Biochemist: The target is a tape measure chaperone, or possibly one domain of it: MVGVKRWVIGAFCFLISGLAQSQDKDLKFANDMLVTAKVAGMCGTFKQMFAFQEATQMPGGDEFIERFLNTEISRLGMSLQEFMKLCTDSIESYNKLKRMSE

The starting binder is a nanobody: QVQLVESGGGLVQPGGSLRLSCAASRSISSVHAVGWYRQAPGKERESVASHLLVNTINYADSVKGRFTISRDNAKNTVYLQMNSLKPEDTAVYYCTTFNFITLESSWGQGTQVTVSS

Here is the predicted structure of the unmutated complex.
């Protein structure tokens, strides 16, 4: 939760001039929503990959998912634990936003 | 859902070794990752080692070549072998697991490791 908020708040820390402040808040909110949805989608894909592999037990499937996951974690510059928290937080935030629109 | 109990911590001199154990209440073959973190007084919690489902292992730079993570699925146990210990390794060490289908993480109450002369 805190890590996701800190990443999203990074753009907010640019401290732009007052005349642009209202437009910056709208753009930051939209960007925060887009980042949340994108991250939640990525994490949901890994969840579905693991669920599919559990059901099908394809030879080599565990190795494929693991290698792909590690590649993504490395690309993001995160530890596994940081990535797991990112996924939990992003999916929770996405579900909360979805419930608000219903 | 998985209960974890760490053991094997203690007081050790610099250069010494400890082996931490983490007993799980359920099969660790049903989780997708296991790992260890540590937290020193006044510092943020940091990842030490992780072991993905098959054989991908990652270590923090500060412990590479000195620490070894392993798992024994038959005993539902995760290990951290710590060699060449330094005062900087003093911390509470936590075992963790993660299930990517349920998005559940588990960790125990920790075991203290103190490295001092």
């Amino acid at each position: 939760m805190v890590g996701v908020k800190r990443w999203v708040i990074g753009a907010f820390c640019f401290l732009i001039s007052g005349l642009a402040q209202s437009q910056d808040k709208d753009l930051k909110f939209a960007n925060d929503m887009l980042v949340t949805a994108k991250v939640a989608g990525m994490c949901g894909t890994f969840k579905q990959m693991f669920a599919f592999q559990e059901a099908t037990q394809m030879p080599g499937g565990d190795e494929f998912i693991e290698r792909f996951l590690n590649t993504e974690i490395s690309r993001l510059g995160m530890s596994l634990q940081e990535f797991m928290k990112l996924c939990t937080d992003s999916i929770e935030s996405y579900n909360k936003l979805k419930r608000m629109s219903e | 859902q998985v209960q974890l109990v760490e053991s094997g911590g203690g007081l050790v001199q610099p250069g010494g070794s400890l082996r931490l154990s983490c007993a799980a209440s359920r099969s660790i073959s049903s989780v997708h990752a296991v790992g260890w973190y540590r937290q020193a007084p006044g510092k943020e919690r940091e990842s030490v080692a992780s072991h993905l489902l098959v054989n991908t292992i990652n270590y923090a730079d500060s412990v590479k070549g000195r620490f070894t993570i392993s798992r024994d699925n038959a005993k539902n146990t995760v290990y951290l072998q710590m060699n060449s210990l330094k005062p900087e390794d003093t911390a509470v060490y936590y075992c963790t697991t993660f299930n990517f289908i349920t998005l559940e993480s588990s960790w125990g109450q920790g075991t203290q490791v103190t490295v001092s002369s």

How does it sit?

Structural biologist: Every structure and binding outcome here is a computer prediction, with nothing measured in an assay. Numbering runs sequentially along each chain, without an antibody scheme.

The nanobody lies against the target's helices. In CDR3, Phe100 nestles among target Phe46, Phe50, Leu69, Phe83 and Met84, flanked by the binder's Phe98, Ile101 and Leu103. CDR2 hydrogen bonds to target Glu66 and Asn70. His32 of CDR1 rests against target Phe50, and the framework reaches target Gln81.

Biochemist: Suppose I claim that changing the binder's phenylalanine 98 to tryptophan improves binding. Do you agree?

Structural biologist: I disagree; the prediction is about equal. Phe98 touches target Met84, and the larger ring adds Leu80 and Gln81 without evident benefit. The starting design remains the parent sequence, which only an improved variant replaces.

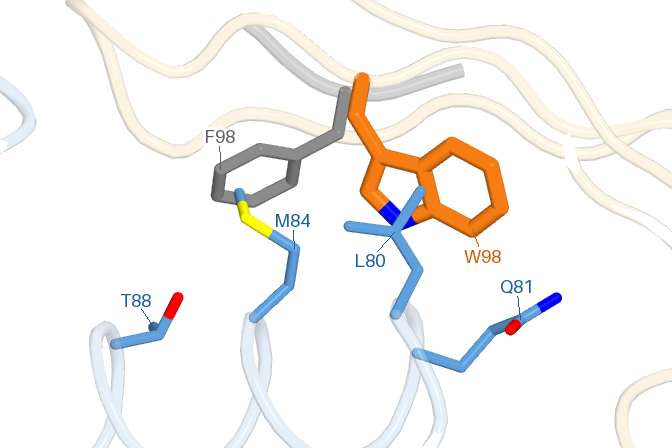
Phenylalanine 98 to tryptophan, with the old side chain gray, the new one orange, and target Leu80, Gln81, Met84 and Thr88 blue. Only one of the repeated predictions is pictured each time, with dashes for its possible hydrogen bonds; the text follows the consensus of the predictions, so the two can differ.

Biochemist: Should I expect phenylalanine 100 to valine to boost binding?

Structural biologist: No, expect a steep decline. Of the target's hydrophobic cluster, valine keeps only Phe50. It is probably too short to fill the space the ring occupies.

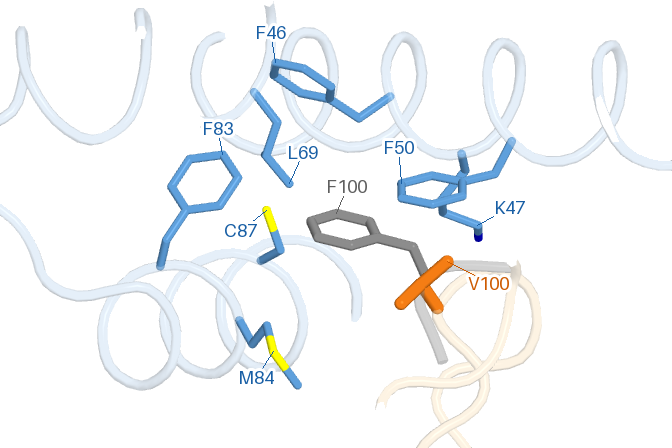
Phenylalanine 100 to valine, near target Phe46, Phe50, Leu69, Phe83 and Met84.

Biochemist: Would leucine 103 to asparagine strengthen the grip?

Structural biologist: No, predicted binding stays roughly where it is. Both side chains touch target Ile91, so this spot apparently accepts a polar group of similar size.

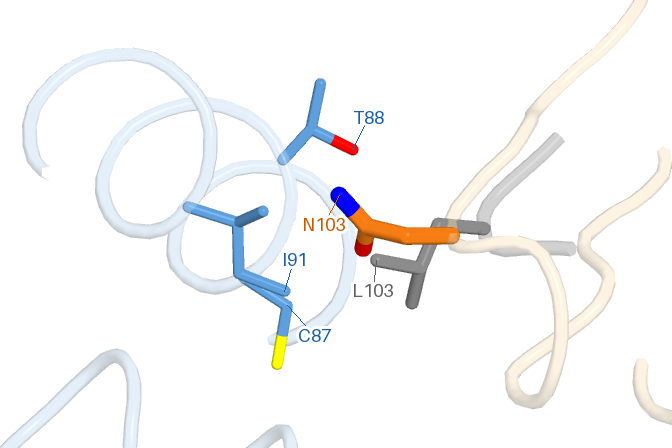
Leucine 103 to asparagine, beside target Cys87, Thr88 and Ile91.

Biochemist: Take histidine 32 to phenylalanine, valine 54 to lysine, asparagine 55 to arginine and threonine 56 to asparagine together. A better binder: agree or disagree?

Structural biologist: Disagree; it is predicted to bind worse. Arg55 gains a salt bridge to target Glu66, but Phe32 loses target Phe50, Lys54 gives up valine's packing, and Asn56 loses threonine's hydrogen bonds to target Glu66. No single substitution can be blamed.

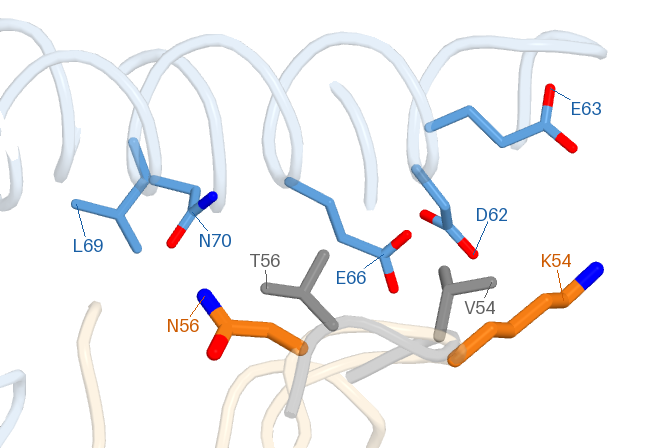
Valine 54 to lysine and threonine 56 to asparagine, near target Asp62, Glu63, Glu66 and Asn70.

Biochemist: Is valine 54 to isoleucine likely to boost binding?

Structural biologist: No, expect no real change. Isoleucine drops target Glu63 but keeps Asp62 and the backbone hydrogen bond to Glu66, so the extra carbon seems to matter little.

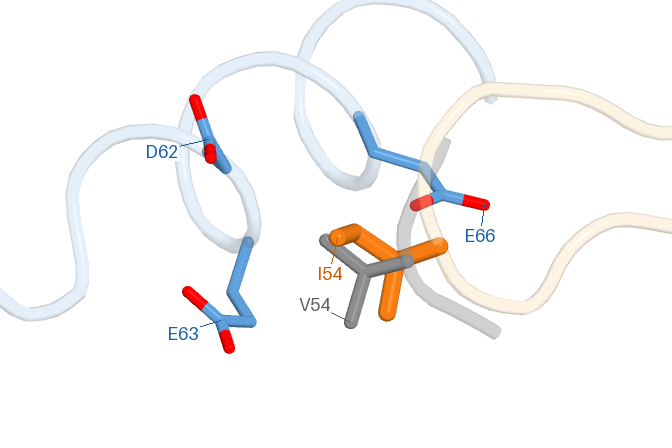
Valine 54 to isoleucine, beside target Asp62, Glu63 and Glu66.

Biochemist: Would serine 50 to tyrosine, phenylalanine 98 to leucine, isoleucine 101 to alanine and leucine 103 to serine together tighten the hold?

Structural biologist: No, the predicted hold is far weaker, and the binder cannot be placed reliably. Shrinking CDR3 side chains may cost packing, or Tyr50 may crowd target Leu80, but there are no trustworthy contacts to check.

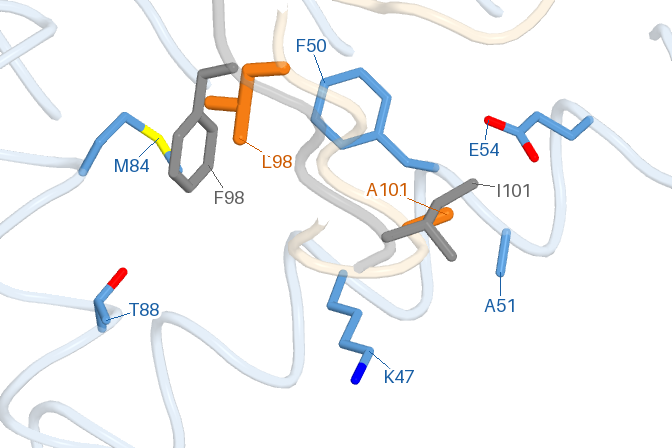
Isoleucine 101 to alanine and phenylalanine 98 to leucine, with target Phe50, Ala51, Glu54 and Met84.

Biochemist: My next claim is that leucine 53 to lysine beats the parent sequence.

Structural biologist: I agree, it is predicted to bind better, and becomes the parent sequence. Leucine lies against target Asp62, whereas Lys53 makes a backbone hydrogen bond to target Glu66. A positive charge plausibly suits this acidic patch, though the new bond doesn't itself require lysine.

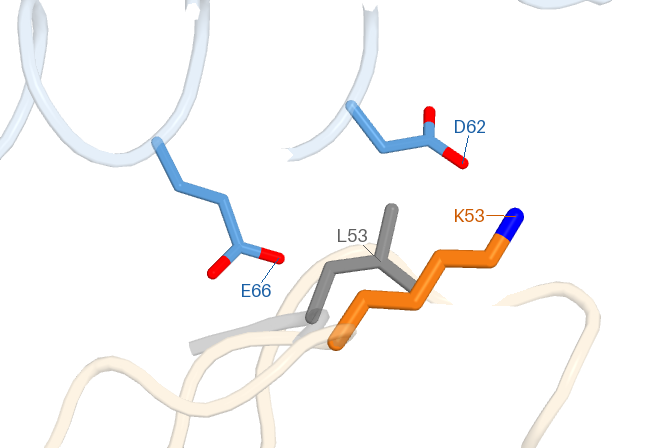
Leucine 53 to lysine, near target Asp62 and Glu66.

Biochemist: Should I expect a boost from combining leucine 52 to histidine, asparagine 55 to lysine, asparagine 58 to leucine and isoleucine 101 to tryptophan?

Structural biologist: No, expect a large drop, with no dependable binding position. Leucine's side chain cannot reproduce Asn58's hydrogen bond to target Asn70, and tryptophan may be too bulky against target Phe50, Ala51 and Glu54. The cause remains unresolved.

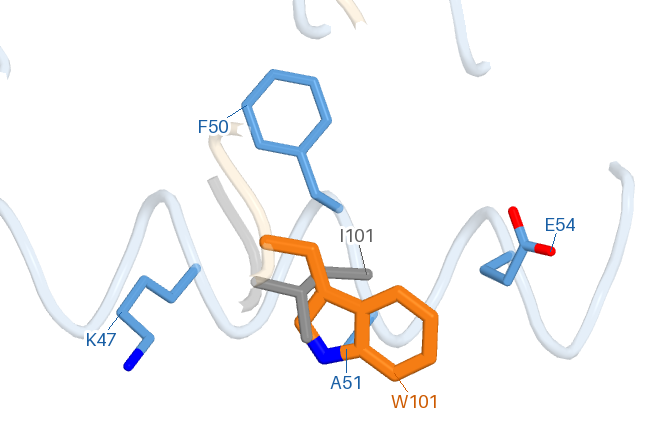
Isoleucine 101 to tryptophan, with target Lys47, Phe50, Ala51 and Glu54.

Biochemist: Would phenylalanine 98 to isoleucine strengthen binding?

Structural biologist: No, the prediction hardly moves. In this parent sequence Phe98 touches target Leu80, Gln81 and Met84, and so does isoleucine. An aromatic ring looks dispensable here.

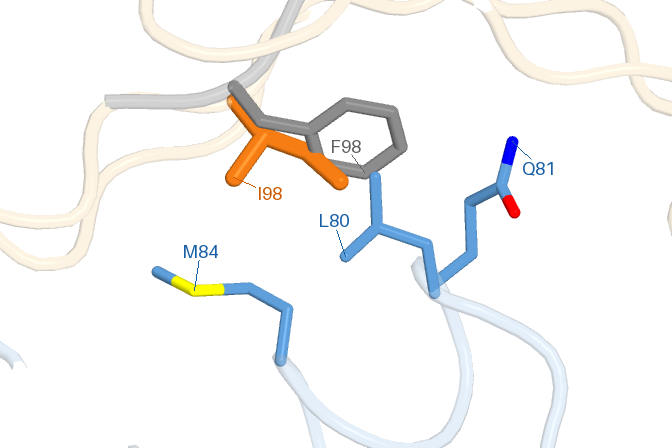
Phenylalanine 98 to isoleucine, beside target Leu80, Gln81 and Met84.

Biochemist: Alanine 33 to lysine makes a better binder. Agree or disagree?

Structural biologist: Disagree; predicted binding is far worse. Alanine only grazes target Leu80. Lysine presses against it, while binder Ser50 loses that residue and binder Thr56 and Asn58 lose target Asn70. The long, positive side chain may be unsettling CDR2.

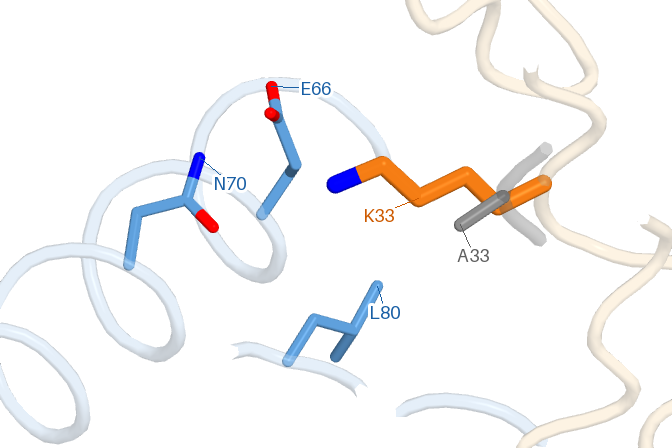
Alanine 33 to lysine, near target Glu66, Asn70 and Leu80.

Biochemist: Should I expect a gain from histidine 32 to leucine, threonine 56 to tyrosine, leucine 103 to serine and glutamate 104 to leucine together?

Structural biologist: No, expect a sharp decline. Tyr56 spreads over target Glu66, Arg67 and Asn70 but loses threonine's hydrogen bond to Glu66. Ser103 gives up firm contact with target Met84 and Ile91, and binder Asn58 loses its bond to target Asn70. Leu32 keeps target Phe50, while Leu104 finds no steady partner. Their effects cannot be separated.

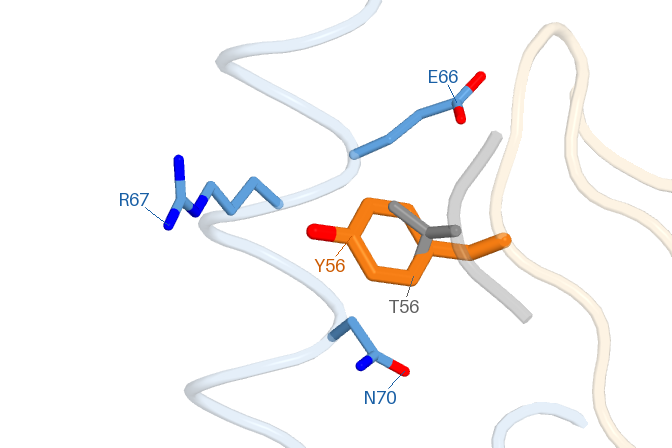
Threonine 56 to tyrosine, beside target Glu66, Arg67 and Asn70.

Biochemist: Would alanine 33 to glutamate strengthen the grip?

Structural biologist: Yes, it strengthens predicted binding, and this variant becomes the parent sequence. Glu33 reaches target Met84, and binder Ser50 trades target Leu80 for a hydrogen bond to Gln81, although Asn58 loses its bond to target Asn70. No salt bridge appears. Since lysine lands on target Leu80 instead, where the side chain settles may matter.

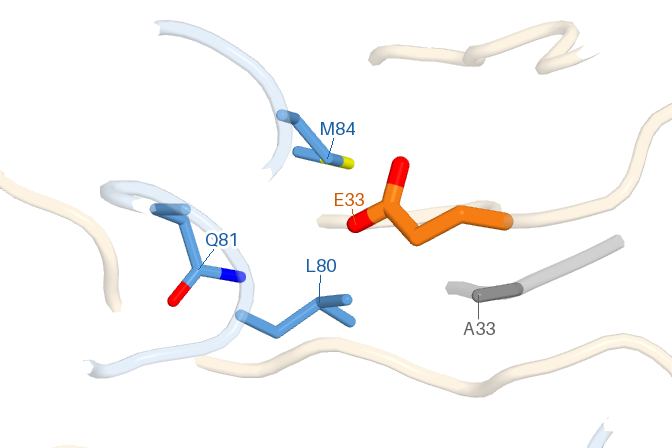
Alanine 33 to glutamate, near target Leu80, Gln81 and Met84.

Biochemist: I claim phenylalanine 100 to tryptophan improves on that.

Structural biologist: I disagree; they are predicted to be about equal. Tryptophan keeps target Phe50, Leu69, Phe83 and Met84 and adds Phe46 and Cys87, which binder Leu103 loses. Either ring seems to fill the pocket adequately, so Phe100 stays.

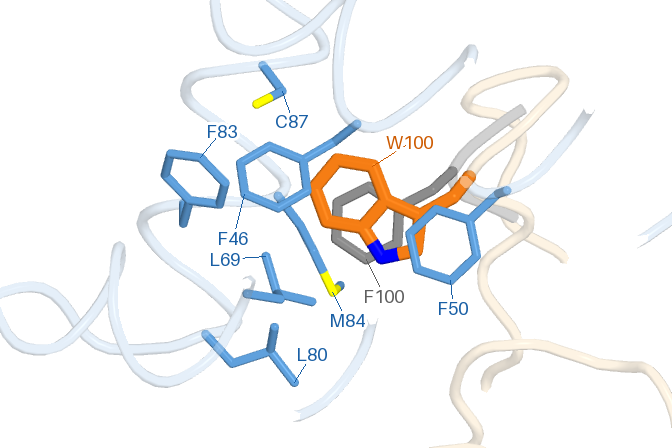
Phenylalanine 100 to tryptophan, among target Phe46, Phe50, Leu69, Phe83, Met84 and Cys87.

Biochemist: Should glutamate 33 to tyrosine boost binding?

Structural biologist: No, expect about the same. Tyrosine keeps target Met84, adds Leu80 and hydrogen bonds to Gln81. Glu33 stays, but its negative charge seems unnecessary; reaching target Met84 is what these two share.

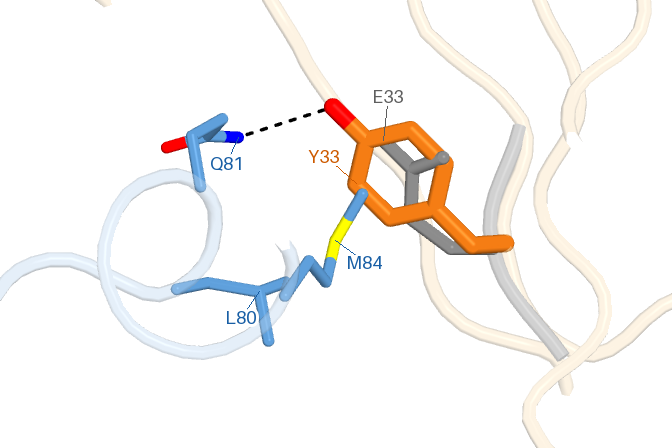
Glutamate 33 to tyrosine, beside target Leu80, Gln81 and Met84.

Biochemist: Would serine 50 to asparagine, leucine 52 to threonine, phenylalanine 98 to leucine and phenylalanine 100 to tyrosine together strengthen the grip?

Structural biologist: No, the predicted grip is much weaker, and the binder's placement is uncertain. Threonine may lose leucine's reach to target Glu66 and Leu80, and Tyr100 could bury a hydroxyl in a hydrophobic pocket. Neither idea is tested separately.

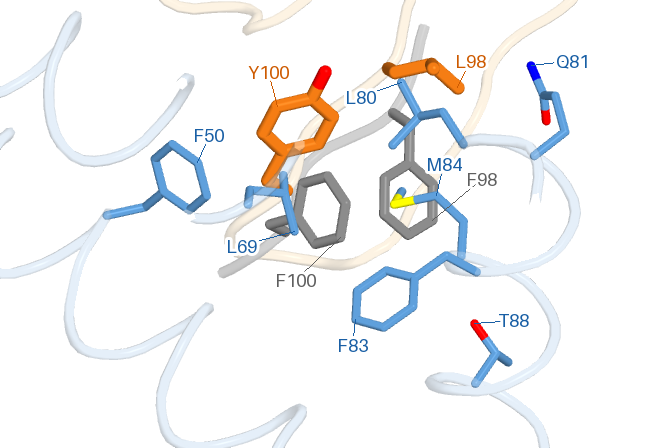
Phenylalanine 100 to tyrosine and phenylalanine 98 to leucine, with target Phe50, Leu69, Phe83 and Met84.

Biochemist: Phenylalanine 98 to valine binds better than the parent sequence. Do you agree?

Structural biologist: No, the two come out about equal in the prediction. Valine keeps target Met84 and also touches Leu80 and Gln81. Binder Glu33 shifts from target Met84 to Leu80, and Ser50 loses its bond to target Gln81, so neither contact looks indispensable.

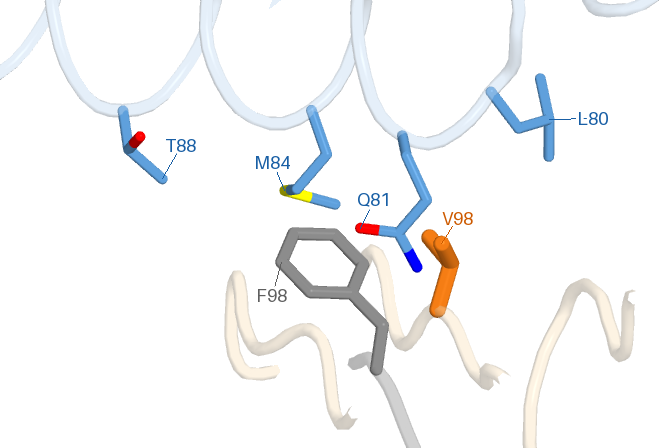
Phenylalanine 98 to valine, near target Leu80, Gln81, Met84 and Thr88.

Biochemist: Should I expect leucine 52 to phenylalanine to help?

Structural biologist: No, expect a decline. The ring keeps target Glu66 and Leu80 and adds Phe50 and Leu69, while binder Leu103 loses target Cys87. The contacts don't clearly explain the drop, though the rigid ring may fit less comfortably.

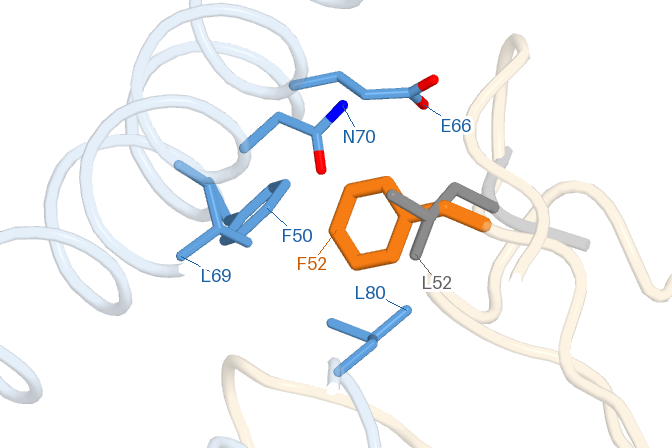
Leucine 52 to phenylalanine, among target Phe50, Glu66, Leu69, Asn70 and Leu80.

Biochemist: Would isoleucine 101 to proline tighten the hold?

Structural biologist: No, it weakens the modelled hold. Proline keeps target Phe50 and Ala51 but no longer reaches Glu54, and binder Ser50 loses its hydrogen bond to target Gln81. Shorter reach or a constrained CDR3 backbone could be responsible.

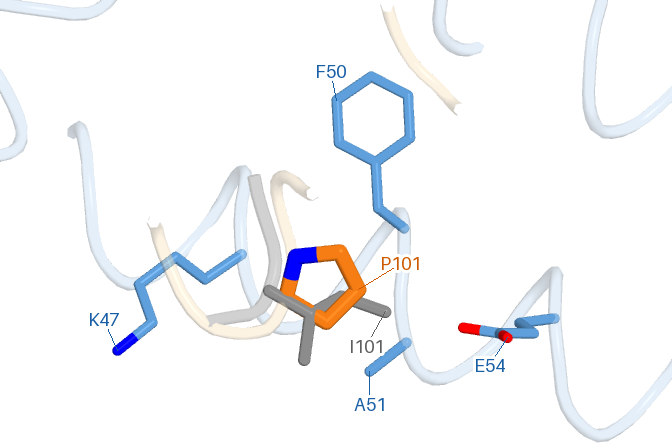
Isoleucine 101 to proline, beside target Lys47, Phe50, Ala51 and Glu54.

Biochemist: Combine serine 29 to threonine, lysine 53 to threonine, threonine 56 to tyrosine and phenylalanine 100 to tryptophan. A better binder: agree or disagree?

Structural biologist: Agree, it is predicted to bind better, and becomes the parent sequence. By now Lys53 has a salt bridge to target Asp62. Thr53 trades that for contact with target Phe50 and a backbone bond to Glu66, while binder Ser30 hydrogen bonds to target Asp62.

Tyr56 loses threonine's side-chain hydrogen bonds but keeps the backbone bond to target Glu66 and adds Arg67. Trp100 adds target Leu80, and Thr29 makes no steady contact. None earns individual credit: Trp100 alone changes little, and Tyr56 also appears in a much poorer variant.

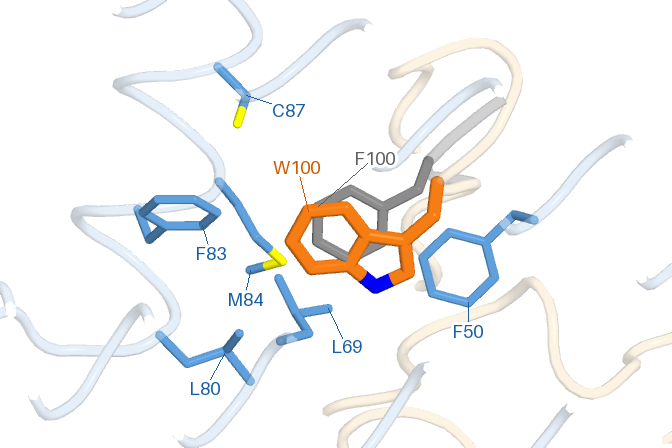
Phenylalanine 100 to tryptophan, among target Phe50, Leu69, Leu80, Phe83, Met84 and Cys87.

Biochemist: Which design is best overall?

Structural biologist: That one, which has a confidently modelled interface and is predicted to bind far better than the start. It differs by Thr29, Glu33, Thr53, Tyr56 and Trp100: QVQLVESGGGLVQPGGSLRLSCAASRSITSVHEVGWYRQAPGKERESVASHLTVNYINYADSVKGRFTISRDNAKNTVYLQMNSLKPEDTAVYYCTTFNWITLESSWGQGTQVTVSS

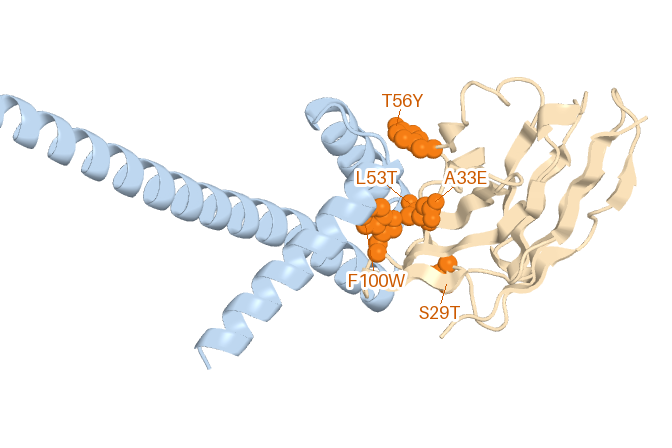
The whole final complex, with the target pale blue, the binder pale orange and side chains that differ from the start as orange spheres.

Biochemist: So what does this target want from a binder?

Structural biologist: The predictions favor a large aromatic side chain, phenylalanine or tryptophan, at binder position 100, filling the pocket of target Phe50, Leu69, Phe83 and Met84. Beside it they favor isoleucine at 101 and leucine at 52.

They also favor a CDR2 whose backbone, at positions 53 to 56, hydrogen bonds to target Glu66. Valine or isoleucine serves at 54, and the better designs carry polar lysine or threonine at 53. At binder position 33, glutamate or tyrosine suits the surface near target Met84. Position 98 accepts hydrophobic side chains from valine to tryptophan, and 103 tolerates asparagine.

The predictions argue against valine at 100, lysine at 33, phenylalanine at 52 and proline at 101. Extra contacts alone are a poor guide, since several larger side chains touch more of the target without improving predicted binding.